# A minibinder for N-acetylmuramic acid 6-phosphate etherase

The starting design is a 66-residue minibinder that lays two helices against N-acetylmuramic acid 6-phosphate etherase from the Terrabacteria group. None of these binders was made or assayed; structures and outcomes alike are predictions.

Target sequence: MDEQDELRQATTESVNPRTRQIDQLSSQAIVELILQEEARVIPAVQAERTAIAALADVVVERMRRGGRLVYVGAGTSGRLGMLDAIECIPTYGLEPGRIVALVAGGPAALTGPVEAAEDDEEAGARELTALGIGPDDVVLGISASGRTPYVRGALREARQRGAYVAVLVCNRPAPLADLADLVIAPVVGPEVIAGSTRMKAGTAQKLVLTALSTTVMVRLGKTFGNLMVDVRPTNRKLWQRGVRIVMEATGLSEQDAQRVLQEAGGEPKTAIVMAIAGVDAAEARSRLGRAGGLVRAALEESDGG

Starting design: GDEYTAFLEAALAWFQVMLPVYQRGMRDELADPNAKYSAAEIRKKWGKRIDADLETQADIRAELAR

The binder's first helix sets Phe7, Ala10, Trp14 and Phe15 on a hydrophobic target patch around Met82, Ile86 and Pro90. Its far end, the loop and the second helix meet a charged stretch of the target, including Asp120, Glu122, Arg126 and Glu127. Each round modifies the working design, the best so far.

## Along the first helix

Q: What does E3S do?

A: The calculation is indifferent, so the starting design stays. Binder Glu3 forms a salt bridge with target Arg241, while serine finds no lasting partner. That bridge appears dispensable.

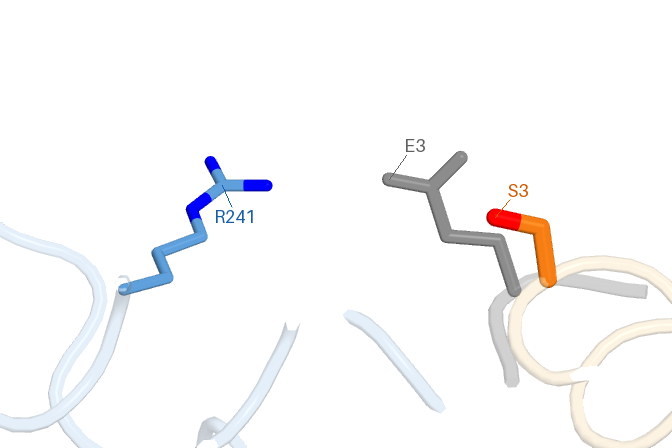
E3S beside target Arg241, with the old side chain gray, the new one orange and target residues blue. Throughout, dashed lines are the polar contacts of just the one model drawn; the text follows the consensus of the predictions, so the two can differ.

Q: How do Y22F and G25Y fare together?

A: They are strongly disfavored and dropped. Binder Tyr22 rests against target Gly106, Pro107 and Glu127, and Gly25 grazes target Arg126 and Ala130. Afterward, the binder cannot be placed reliably. The lost hydroxyl or crowding by the added ring could be responsible.

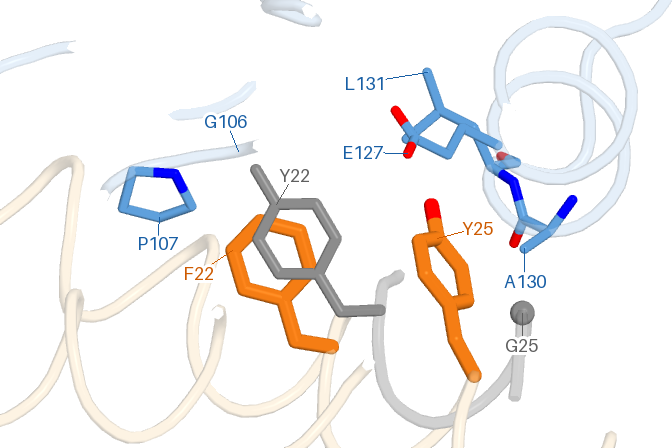
Y22F and G25Y with target Gly106, Pro107, Glu127, Ala130 and Leu131.

Q: What follows from A13L?

A: The result is about even, and alanine stays. Both side chains touch target Pro96. Binder Phe7 and Ala11 gain contacts with target Leu83 and Ile86, respectively, without evident benefit.

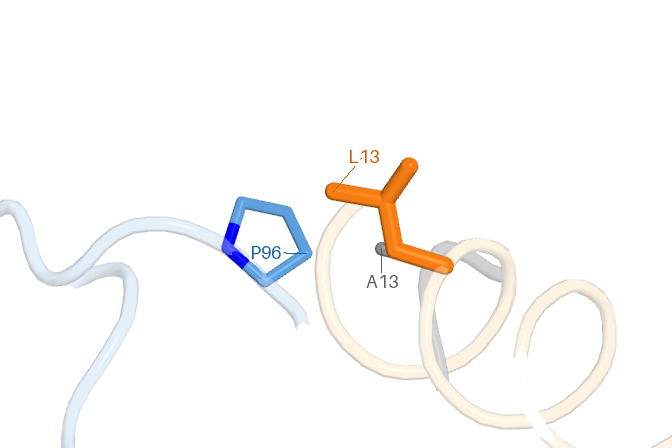
A13L beside target Pro96.

Q: What about D2E?

A: Neither favored nor disfavored, it is set aside. Binder Asp2 lies against target Lys237; the longer glutamate keeps the charge but loses the contact. This tip of the helix seems to contribute little.

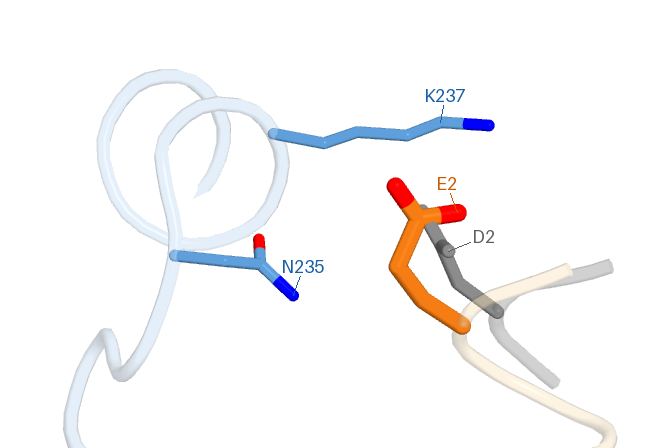
D2E near target Asn235 and Lys237.

Q: How does A10G compare?

A: The calculation sees little difference, so Ala10 remains. Its methyl group meets target Ile86, Ile89 and Pro90, which glycine only brushes. New contacts from binder Ala6 and Ala11 to target Pro90 and Ile86 may compensate.

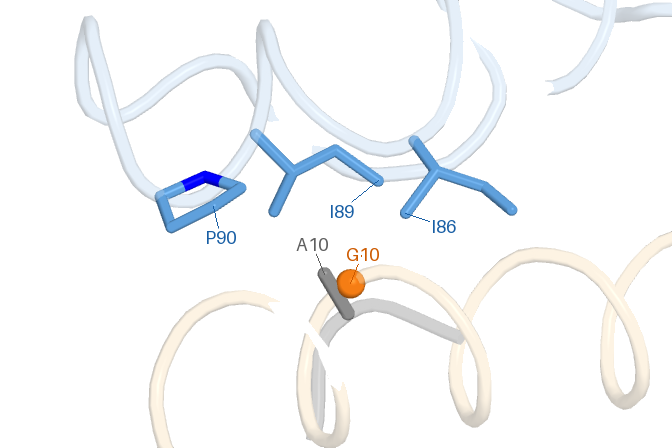
A10G with target Ile86, Ile89 and Pro90.

Q: What happens with F7Y and V21L?

A: The pair is disfavored and left behind. Either ring at binder position 7 touches target Ile86. Binder Val21 meets target Glu127, Ala130 and Leu131, but leucine retains only Leu131. Binder Trp14 also loses its hydrogen bond to the target's Ala101 backbone. Despite contacts gained elsewhere, one or both larger side chains may unsettle the helix.

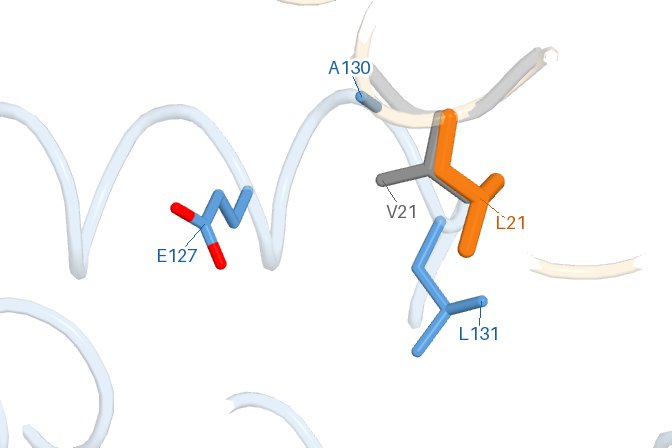
V21L with target Glu127, Ala130 and Leu131.

## Around the loop and the charged stretch

Q: What comes of R24V with Y37F?

A: The calculation favors them, and both enter the working design. Binder Arg24 touches target Ala130 and hydrogen-bonds to its backbone; valine keeps the contact without the bond. Neither ring at loop position 37 engages the target consistently. These contacts do not explain the gain, and neither substitution can be credited alone.

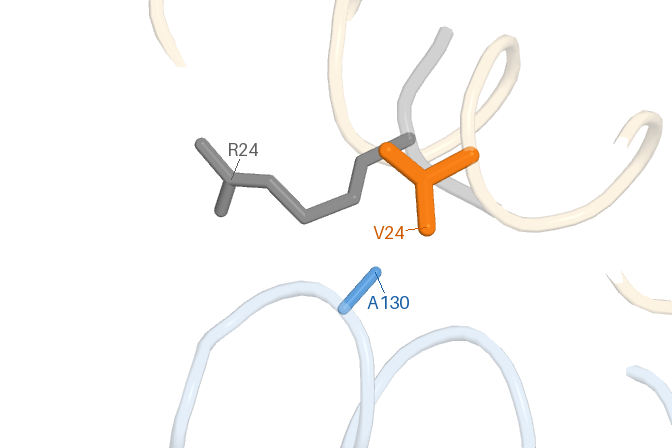
R24V beside target Ala130.

Q: How does the design respond to A10L and R49M?

A: This round is strongly disfavored, and neither is kept. Binder position 10 shifts from target Ile86 and Pro90 to Ile89 and Pro90, while binder Phe7 loses Ile86. Methionine, like binder Arg49, touches target Gly105. Extra bulk at 10 or lost positive charge near an acidic surface could account for the decline.

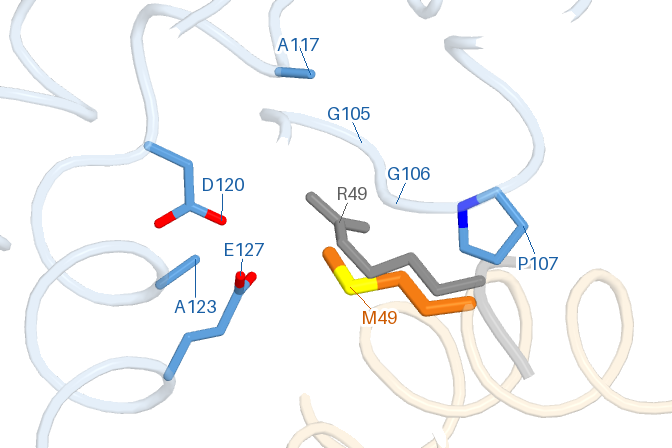
R49M with target Gly105, Pro107, Asp120 and Glu127 among its neighbors.

Q: What is the effect of K45F?

A: It is strongly favored by the calculation and carried forward. Binder Lys45 gives up a salt bridge with target Asp120, and phenylalanine settles against target Ala123 and Arg126. A methyl group and an arginine's long side chain plausibly make a good shelf for a ring.

Contacts shift elsewhere too. Binder Val17 and Met18 reach target Pro96 and Val100, and binder Lys36 pairs with target Glu122. Binder Ala10 loses target Ile86, Phe15 loses target Pro107, and Trp14 loses its hydrogen bond. The gain may partly reflect this reseating.

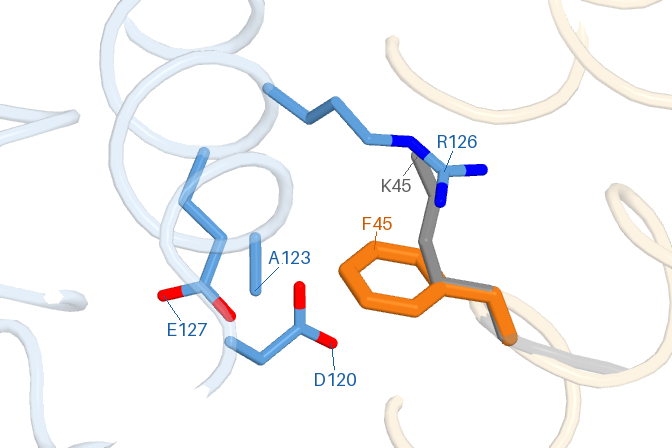
K45F with target Asp120, Ala123, Arg126 and Glu127, the old binder superimposed on the new pose.

Q: What does D28N bring?

A: The outcome is essentially unchanged, and Asp28 stays. Neither residue holds a contact with the target, which probably explains why removing this charge matters little.

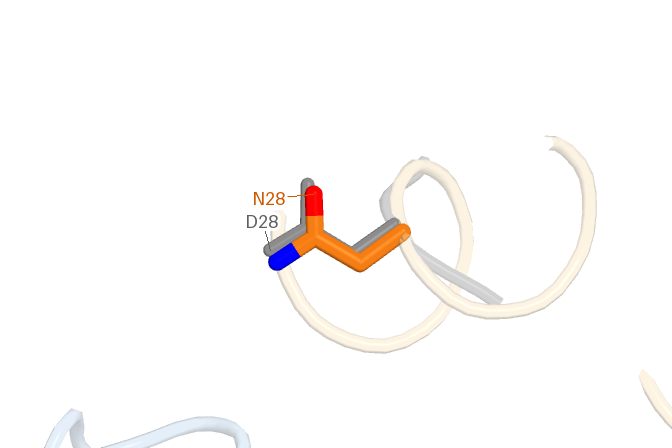
D28N, with no target residue near enough to draw.

Q: And E29D, one position along?

A: It is disfavored, so Glu29 remains. Both acids form a salt bridge with target Arg126, leaving no obvious explanation in the contacts. The shorter aspartate may reach its partner with poorer geometry, and it is generally less comfortable in a helix.

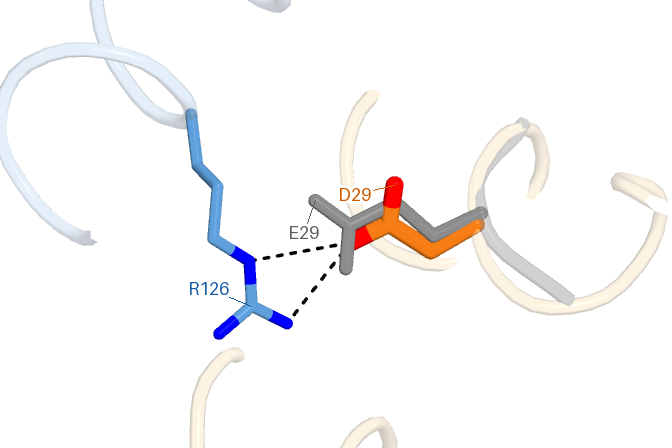
E29D beside target Arg126.

Q: Where do D2I and W46D lead?

A: The calculation strongly disfavors them, and both are discarded. Beforehand, binder Asp2 touches target Lys237, and Trp46 covers target Arg126, Glu127 and Ala130. Afterward, no dependable binding arrangement emerges. Since D2E loses the Lys237 contact harmlessly, suspicion falls on replacing a broad ring with an acid near Glu127, though W46D is not tested alone.

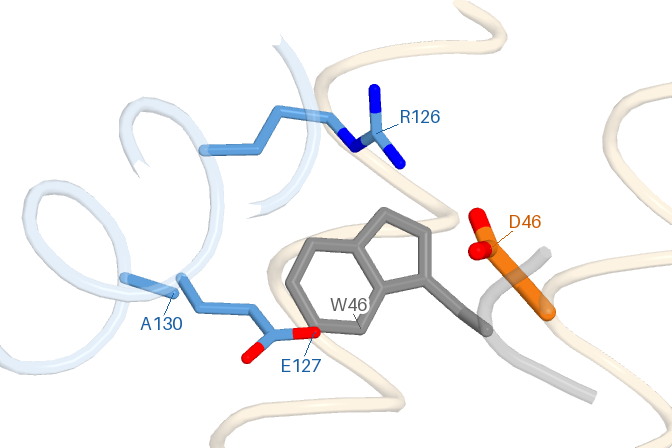
W46D with target Arg126, Glu127 and Ala130.

## The hydrophobic patch

Q: How do A10I and V21N perform?

A: They are disfavored, leaving the working design as it is. Isoleucine keeps alanine's contacts with target Ile89 and Pro90, but binder Phe7 loses target Leu83, Ile86 and Glu87. Asparagine keeps Val21's contact with target Leu131 and loses Ala130. As with A10L, bulk at 10 may lift Phe7 away, although the polar residue at 21 could also be costly.

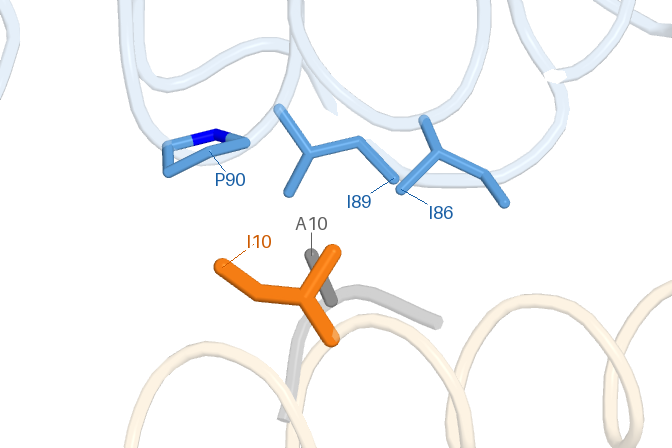
A10I with target Ile86, Ile89 and Pro90.

Q: What results from W14L with V17S?

A: The calculation calls it roughly a tie, and neither is adopted. Binder Trp14 touches target Met82, Ile86 and Ala101, whereas leucine meets Ala85, Ile86, Ile89 and Pro96. Serine gives up Val17's contacts with target Pro96 and Gly97. Binder Phe15 trades target Met82 for Pro107, and Met18 loses target Val100. Leucine's alternative packing may offset the losses.

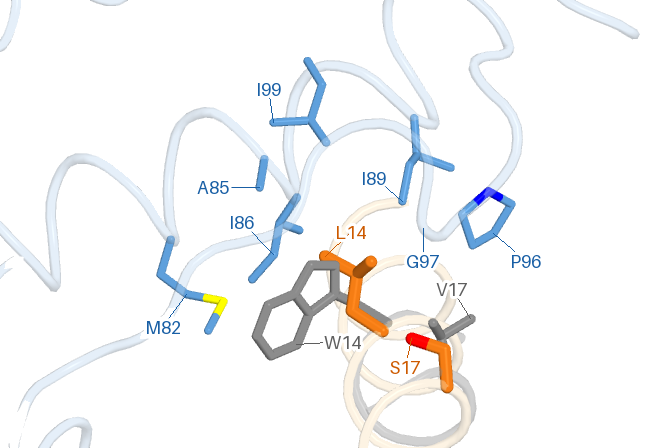
W14L and V17S with target Met82, Ala85, Ile86, Ile89, Pro96 and Gly97.

Q: What does W14Y do?

A: It is favored by the calculation and joins the working design. Tyrosine keeps tryptophan's contacts with target Met82 and Ile86, adds Val100, and restores the hydrogen bond to the Ala101 backbone that was lost with K45F. Binder Arg49 also gains contact with target Glu127. This site seems to suit a ring that covers hydrophobic surface while offering a hydroxyl to the backbone.

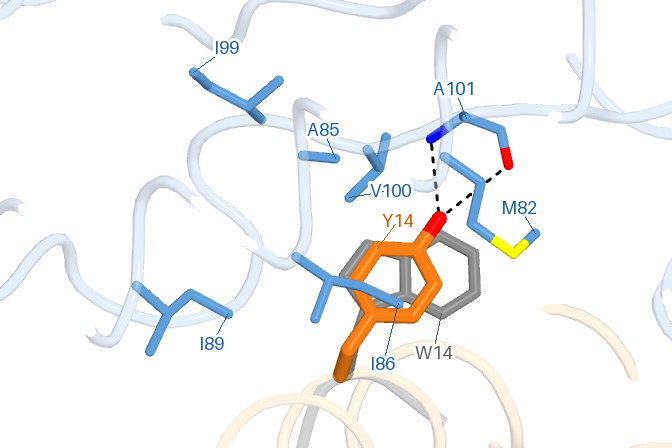
W14Y with target Met82, Ile86, Val100 and Ala101 among its neighbors.

## Beside target Glu122 and Arg126

Q: How do E29I and F37D fare?

A: The pair is strongly disfavored and not retained. Isoleucine loses binder Glu29's packing and salt bridge with target Arg126. Binder Phe37, by now resting on target Glu122 and Arg126, becomes an aspartate that pairs with Arg126 but sits near the negative Glu122. Binder Lys36 also loses its bridge to Glu122. The new bridge probably cannot repay the repulsion and lost contacts.

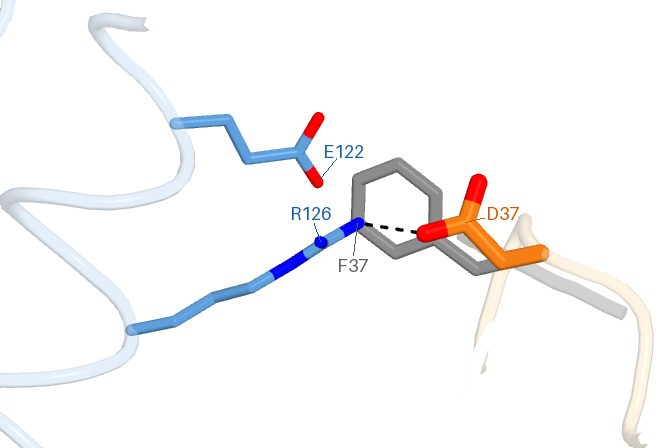
F37D with target Glu122 and Arg126.

## What this target wants

The best design carries W14Y, R24V, Y37F and K45F. The calculation strongly favors it over the start and predicts its interface with confidence.

Final design: GDEYTAFLEAALAYFQVMLPVYQVGMRDELADPNAKFSAAEIRKFWGKRIDADLETQADIRAELAR

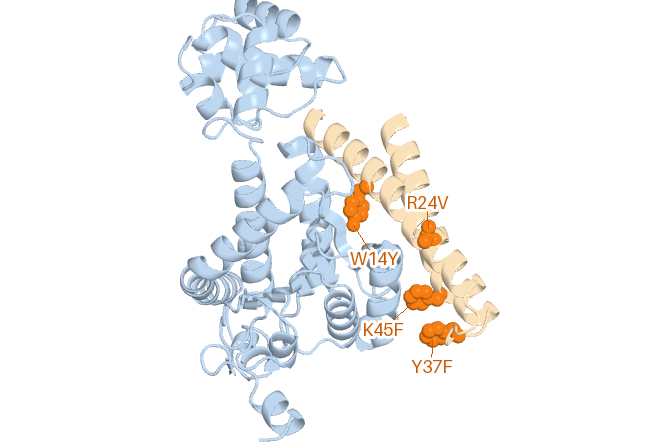
The final complex, with the target pale blue, the binder pale orange and side chains that differ from the start as orange spheres.

On the hydrophobic patch, the predictions favor tyrosine at binder position 14, reaching the target's Ala101 backbone, with Phe7 lying across target Leu83 and Ile86. Position 10 appears best kept small and position 21 as valine, although the evidence against alternatives comes from paired substitutions.

On the charged stretch, they favor aromatic packing around target Arg126. Binder Phe45 is the clearest case, accompanied by Trp46 and Phe37, while glutamate is preferred to aspartate for the salt bridge from position 29. Binder Lys36 and Arg49 complement target Glu122 and Glu127.

The paired rounds also caution against acids at binder positions 37 and 46, removing the charge at 29 or 49, and combining Y22F with a bulky residue at 25. The single substitutions tried at positions 2, 3, 13 and 28 make little predicted difference.